# A nanobody interface with L-rhamnose mutarotase

Target, bacterial L-rhamnose mutarotase: MNRRFGQIIRLKPEGADAYIRYHSAVWKDVLDTIKQCHITNYSIYHKDNILFAYFEYAGNDFEGDMDKMAADPETQKWWAVVKPLMEPIETRNANEFWADMEEIFHLD

Starting nanobody, numbered sequentially: QVQLQESGGGLVQAGGSLRLSCAASGNIPVSSAMGWYRQAPGKEREFVAAITRKGEPSYADSVKGRFTISRDNAKNTVYLQMNSLKPEDTAVYYCASLYYVYWGQGTQVTVSS

A model of the two together, with the target as the first chain:
Amino acid sequence: MNRRFGQIIRLKPEGADAYIRYHSAVWKDVLDTIKQCHITNYSIYHKDNILFAYFEYAGNDFEGDMDKMAADPETQKWWAVVKPLMEPIETRNANEFWADMEEIFHLD
Amino acid sequence: QVQLQESGGGLVQAGGSLRLSCAASGNIPVSSAMGWYRQAPGKEREFVAAITRKGEPSYADSVKGRFTISRDNAKNTVYLQMNSLKPEDTAVYYCASLYYVYWGQGTQVTVSS
């Protein structure tokens, strides 16, 4: 069974248009790395400068796969252009950029 | 949050070597991939090298074969061995927590002709 993740973060108002434009054409190597790290069904939703992300993880070593993603040079170039457009929420855990959300309902 | 302290910068002749160190402390994120960025005067910061918790390295093309990243997990310390240095390697080098994009204060590396 895949692990499910729901995450939330805010967009800076001045960066929202750029963020949305970047995600209309995510770089191929970034998409390939996401797939190689066993992330599937990955969606990002936007309303009122709030981002919600949903994804599933189908791998066996989540921390190891997150390391591989973060250590990928093309992913780092991608994050360098998109992360400055975002603003972590104040109630996030201390070690988070995207804040993890509690799953309160699930139906297969 | 993670706190990062770089050391080991300095002045060196072209062709020489330096070893940078970065001590990490504080809250460790879900990804503990660490690395180095650098910024030359008037340029944007650029990725240099990364290493996973398991010690798997990656490098920017401009430094492959000349730089080696390593880590000591018992000391929470990451190292950058820089060999065959060139004047274009002159920059402030920042240790980074790669998942959260946190940087240290930076250490100056100057490579003279």
């Amino acid at each position: 069974m895949n692990r499910r993740f729901g995450q939330i973060i805010r967009l800076k108002p001045e960066g929202a248009d750029a963020y949305i434009r970047y995600h209309s054409a995510v770089w191929k190597d970034v998409l390939d790395t996401i797939k190689q790290c066993h992330i599937t069904n990955y969606s990002i939703y936007h309303k009122d400068n709030i981002l919600f992300a949903y994804f599933e993880y189908a791998g066996n070593d989540f921390e190891g796969d997150m390391d591989k993603m973060a250590a990928d040079p093309e992913t780092q170039k991608w994050w360098a252009v998109v992360k400055p457009l975002m603003e972590p929420i104040e109630t996030r855990n201390a070690n988070e950029f995207w804040a993890d959300m509690e799953e309160i309902f699930h139906l297969d | 949050q993670v706190q990062l302290q770089e050391s080991g910068g300095g002045l060196v002749q072209a062709g020489g070597s330096l070893r940078l160190s970065c001590a990490a402390s504080g809250n460790i994120p879900v990804s503990s991939a660490m690395g180095w960025y650098r910024q030359a005067p008037g340029k944007e910061r650029e990725f240099v090298a990364a290493i996973t918790r398991k010690g798997e390295p990656s490098y920017a093309d401009s430094v492959k074969g000349r730089f080696t990243i390593s880590r000591d997990n018992a000391k929470n310390t990451v190292y950058l061995q820089m060999n065959s240095l060139k004047p274009e390697d002159t920059a402030v080098y920042y240790c980074a927590s790669l998942y959260y994009v946190y940087w240290g204060q930076g250490t100056q590396v100057t490579v003279s002709s």

Every structure and binding outcome described here comes from computation rather than experiment.

## The CDR3 and CDR1 contacts

Step 1 substitutes Y to P at position 100 of the binder, in CDR3. Y100 lies against target loop residues N95, E96 and F97 and hydrogen bonds to their backbone. The variant's interaction is predicted to lose much of its strength against the baseline, the best design so far, which stays unchanged. No reliable pose emerges. Proline lacks an amide hydrogen and restricts the backbone, which may distort CDR3.

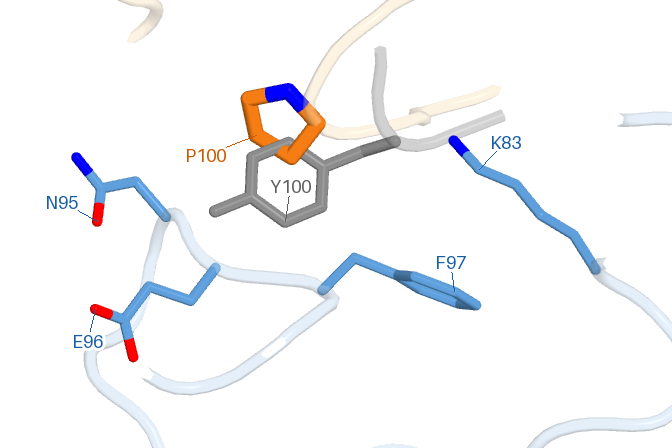
Y to P at position 100, overlaid on the earlier pose near target K83, N95, E96 and F97, with the old side chain gray, the new one orange and target residues blue. Throughout, dashed lines are the polar contacts of just the one model drawn; the discussion ignores those that don't recur across predictions.

Step 2 combines S to I at position 31, in CDR1, with Y to R at position 99, in CDR3. S31 contacts target M66 and hydrogen bonds to its backbone and to D67. Y99 rests against target W79, and its backbone bonds to K83. The variant is expected to gain affinity and becomes the baseline.

I31 only grazes target D67, while R99 forms a salt bridge with E63 and lies along M66. Binder Y102 gains contact with target N95, and binder V30, S32 and A33 give up some contacts. A positive charge plausibly suits this acidic helix, although neither substitution can be credited separately.

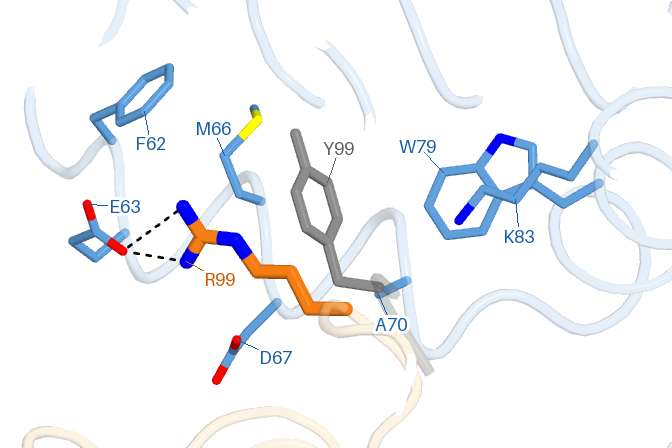
Y to R at position 99, with target E63, M66, D67, W79 and K83.

## CDR2 and CDR1 along the target helices

Step 3 substitutes S to D at position 58, in CDR2. S58 hydrogen bonds to the backbone of target A71 and sits against P73. This substitution yields a far looser binder in the model and is dropped. D58 hardly reaches P73, the bond to A71 is gone, and framework residues Y37 and F47 lose contacts with target Q76. A likely cause is that a carboxylate cannot replace the serine hydroxyl as a donor to a backbone carbonyl.

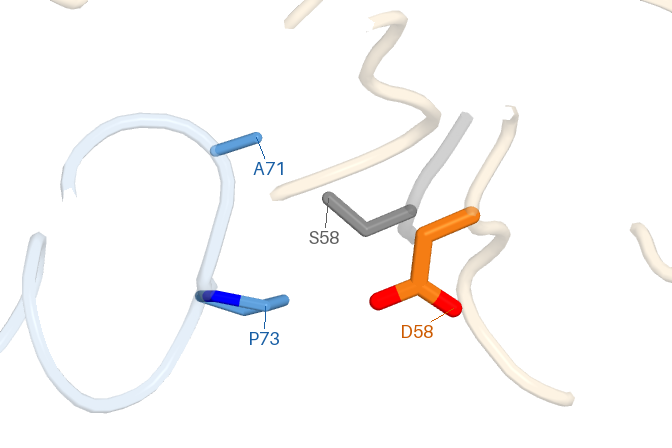
S to D at position 58, with target A71 and P73.

Step 4 substitutes V to N at position 30, in CDR1, where the baseline makes no consistent contact with the target. The variant is predicted to bind about as well as the baseline, which is retained. N30 finds no steady partner either, probably explaining why the change in polarity matters little.

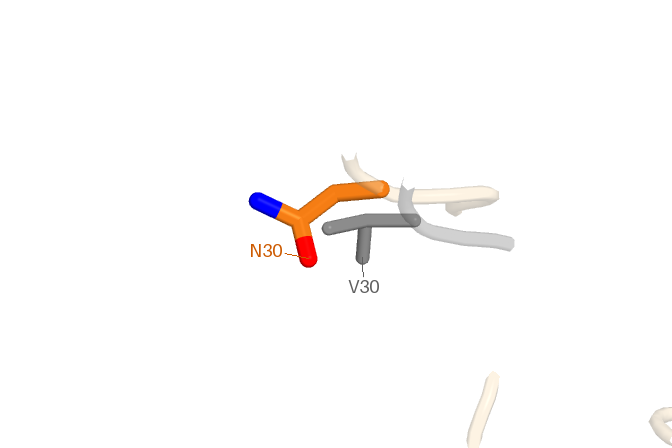
V to N at position 30, with no target residue near enough to be drawn.

Step 5 pairs S to H at position 32, in CDR1, with T to N at position 52, in CDR2. S32 only brushes target D67, whereas T52 sits firmly against it. Of the two designs, the baseline is the better predicted binder by a wide margin and is kept. H32 remains marginal at D67, and N52 only skims D67 and A71. Losing the threonine's close fit may contribute, but the two effects are not separated.

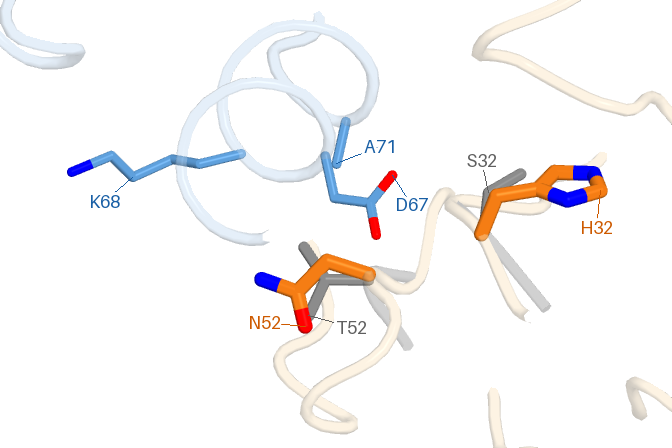
S to H at position 32 and T to N at position 52, with target D67, K68 and A71.

## CDR3 and CDR2 at the target loop and acidic patch

Step 6 substitutes Y to A at position 100. In the current baseline, Y100 lies against target N95 without its original hydrogen bonds. The modelled interaction gains strength, and the variant becomes the baseline.

A100 contacts target N95 and E96, and its backbone hydrogen bonds to R92. Binder R99 now also lies along target D67 and A70, while binder Y102 trades its contacts with N95 for a bond to the backbone of A94. A small side chain probably lets CDR3 settle closer, and alanine, unlike proline, preserves an ordinary backbone.

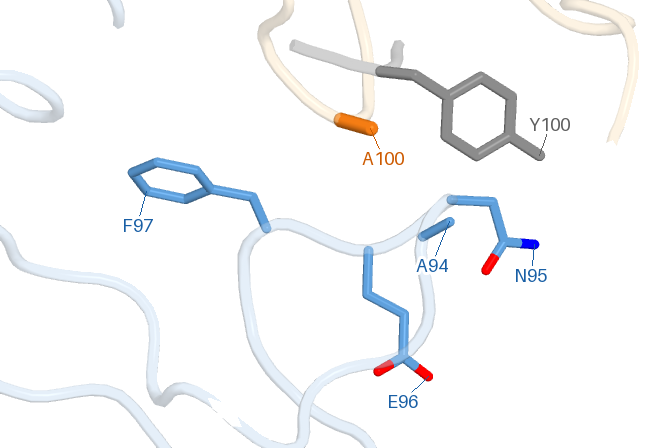
Y to A at position 100, with target A94, N95, E96 and F97.

Step 7 substitutes R to Y at position 53, in CDR2. R53 hydrogen bonds to target D67 through its backbone. The variant is expected to keep roughly the affinity of the baseline and is not adopted. Y53 makes the same bond, suggesting that the main chain matters more here than the side chain.

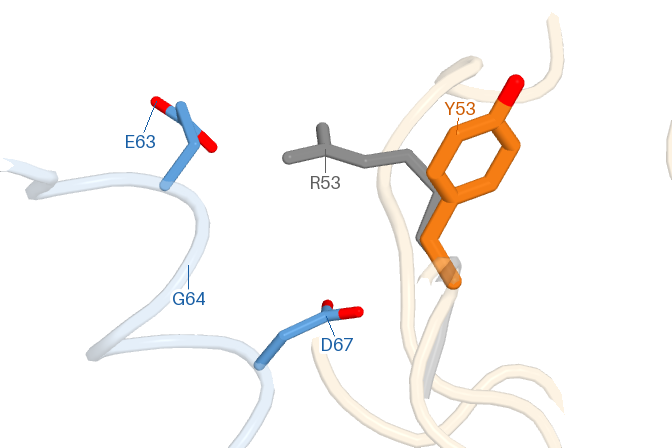
R to Y at position 53, with target E63, G64 and D67.

Step 8 combines K to Y at position 54, in CDR2, with R to S at position 99. K54 forms a salt bridge with target D61. R99 pairs with target E63 and D67, bonds to the backbone of E63, and runs along M66 and A70. Together, the substitutions yield a much looser predicted binder, so the baseline stands.

Y54 still touches and hydrogen bonds to target D61, but S99 has no stable contact, and binder Y102 leaves target A94. Binder R53 picks up a salt bridge with D67. Removing positive charges from opposite an acidic surface is the likely problem, though the share of each is unknown.

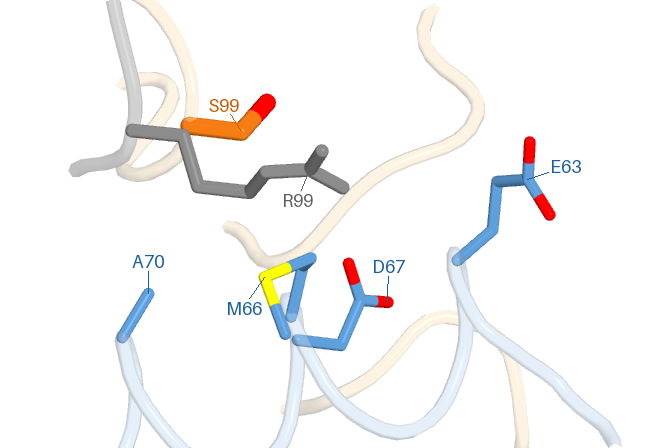
R to S at position 99, with target E63, M66, D67 and A70.

Step 9 combines A to V at position 50, in CDR2, with R to V at position 99. A50 sits against target A71, and R99 spans the helix from E63 to A70. The variant is predicted to bind far less avidly than the baseline and is discarded. The model cannot place it with confidence. V99 offers neither the reach nor the charge of arginine, and V50 may crowd A71, so either could be responsible.

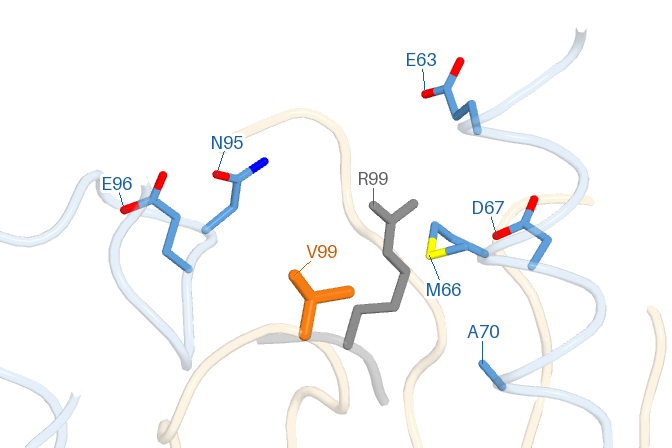
R to V at position 99, with target E63, M66, D67 and A70.

Step 10 substitutes T to L at position 52. In this baseline, T52 rests against target D67 and K68. Between the baseline and the variant, the better binder is computed to be the baseline, which stays. L52 contacts D67 and A71, but binder A33 and R53 lose their backbone bonds to D67, and binder K54 loses its salt bridge with target D61. The longer side chain seems to displace its neighbours. Leucine and the earlier asparagine both lack threonine's compact, branched shape.

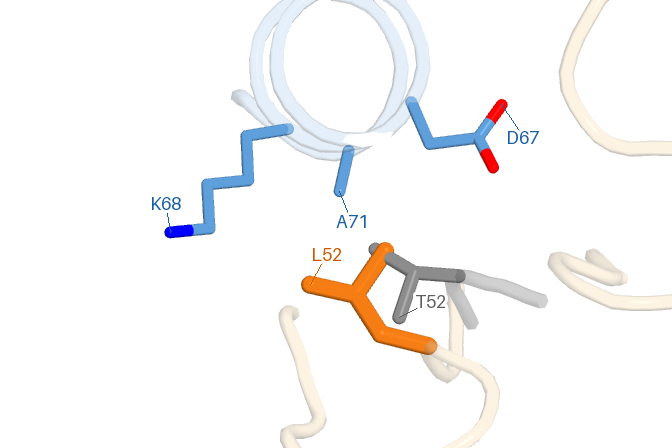
T to L at position 52, with target D67, K68 and A71.

## CDR3 and its neighbouring loops

Step 11 makes two CDR3 substitutions, L to Q at position 98 and Y to A at position 102. L98 fits against target A70 and Q76, while Y102 covers target A94 and bonds to its backbone. The predicted interaction is much weaker than that of the baseline, which is kept. No dependable pose is found. A polar amide may suit the site at 98 poorly, and A102 lacks the ring and hydroxyl, but the costs cannot be told apart.

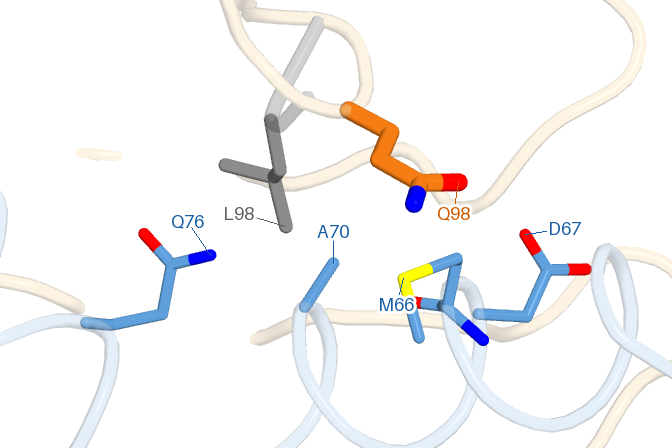
L to Q at position 98, with target M66, D67, A70 and Q76.

Step 12 substitutes S to L at position 58, where the serine bonds to the backbone of target A71 and touches P73. The variant is expected to lose a great deal of affinity and is set aside. L58 keeps contact with P73 but loses the hydrogen bond, and binder Y37 and F47 again lose contacts with target Q76. Binder V30 and S32 gain bonds to target N95, hinting at a shifted pose. The similar results for aspartate and leucine suggest that this site needs a small hydrogen bond donor.

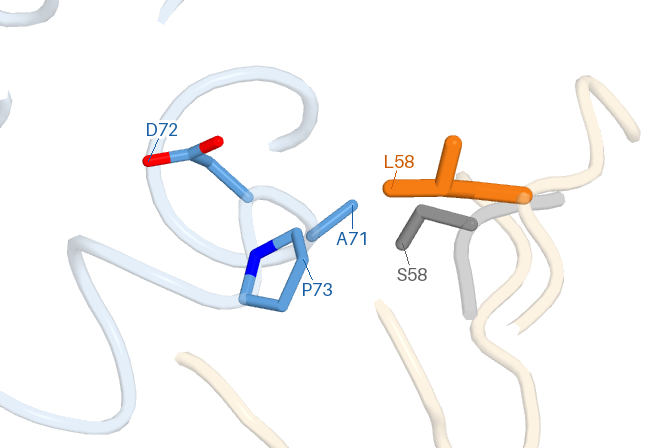
S to L at position 58, with target A71, D72 and P73.

Step 13 combines L to D at position 98 with A to G at position 100. L98 contacts target A70 and Q76. A100 contacts target N95 and E96, with its backbone bonded to R92. The pair yields a far looser binder in the model, leaving the baseline in place. The bound arrangement is uncertain. Aspartate would put a charge at a nonpolar contact and glycine could loosen CDR3, and either might account for the loss.

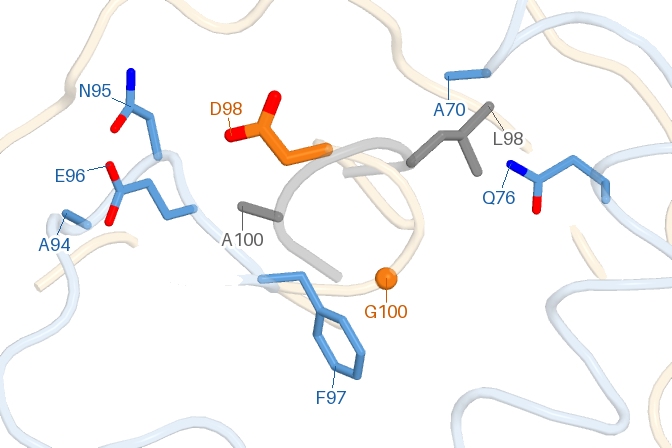
L to D at position 98 and A to G at position 100, overlaid on the earlier pose near target A70, Q76, N95 and E96.

Step 14 combines T to F at position 52 with L to M at position 98. T52 lies against target D67 and K68, and L98 against A70 and Q76. The variant is predicted to bind much less avidly than the baseline and is not carried forward. It has no trustworthy pose. Crowding by F52 would agree with the leucine result at that position, but methionine may also fit poorly.

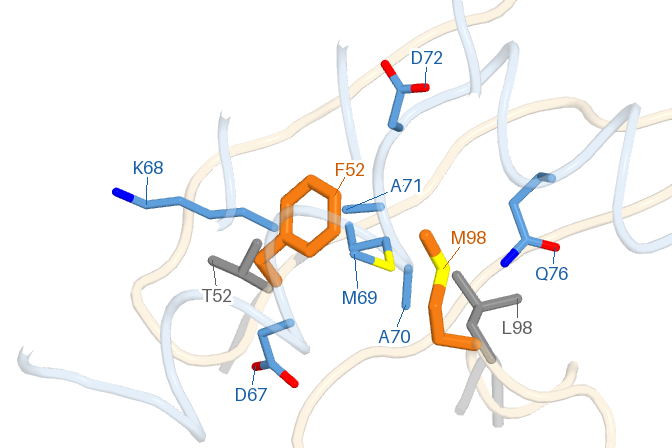
T to F at position 52 and L to M at position 98, overlaid on the earlier pose near target D67, K68, A70, A71 and Q76.

Step 15 combines L to V at position 98 with A to P at position 100, replacing the residues that meet target A70 and Q76, and target R92, N95 and E96, respectively. Of the two designs, the prediction strongly favors the baseline, which remains. The variant's placement is unresolved. Proline may again disturb the backbone, as inferred in step 1, and the shorter valine may fall short of the leucine's contacts.

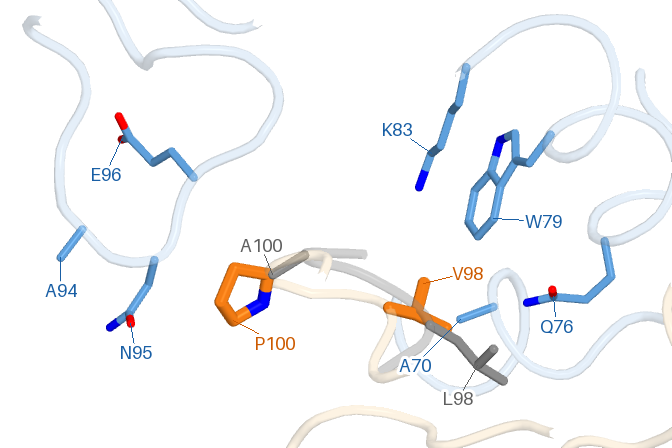
L to V at position 98 and A to P at position 100, with target A70, Q76, N95 and E96.

Step 16 substitutes S to L at position 32, which has only a glancing contact with target D67. The modelled interaction keeps about the strength of the baseline, and the substitution is not adopted. L32 reaches target N95, but this contact apparently adds little.

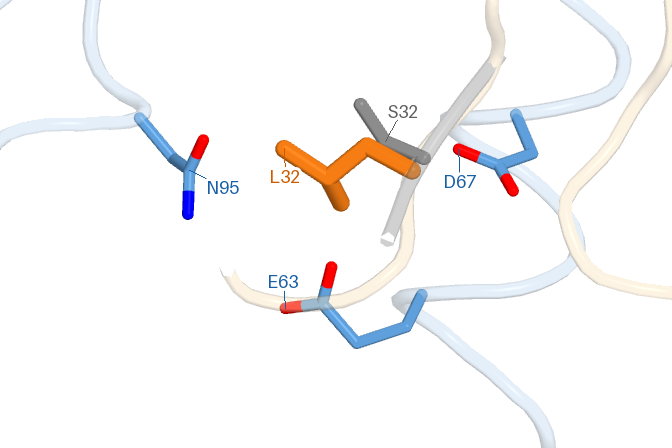
S to L at position 32, with target E63, D67 and N95.

## What the target asks of a binder

The best design comes from step 6 and carries S to I at position 31, Y to R at position 99 and Y to A at position 100. It has a confidently modelled interface and is predicted to bind far better than the starting nanobody.

Final sequence: QVQLQESGGGLVQAGGSLRLSCAASGNIPVISAMGWYRQAPGKEREFVAAITRKGEPSYADSVKGRFTISRDNAKNTVYLQMNSLKPEDTAVYYCASLRAVYWGQGTQVTVSS

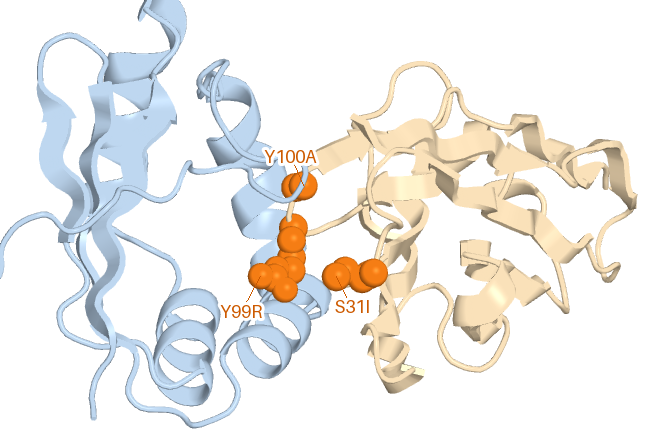
The final complex, with the target pale blue, the binder pale orange and the side chains that differ from the start as orange spheres.

The predictions favor positive charge opposite the target's acidic patch, with binder R99 at E63 and D67 and binder K54 at D61, although neither position is varied alone. Target D67 also bonds to the backbones of binder A33 and R53, an arrangement that compact T52 appears to permit.

Around target A70, A71, P73 and Q76, the favored design presents small A50, the hydroxyl of S58, nonpolar L98 and the framework rings of Y37 and F47. Every variant at position 98 fares poorly in the model, but always alongside another substitution. Toward the target loop, alanine is preferred at binder position 100, while binder V101 meets K83 and F97 and binder Y102 meets A94.

The predictions argue against proline at binder position 100, extra bulk at 52, aspartate or leucine at 58, and stripping positive charge from the face that meets the acidic patch. Positions 30, 32 and 53 tolerate the single substitutions tried, without a predicted gain.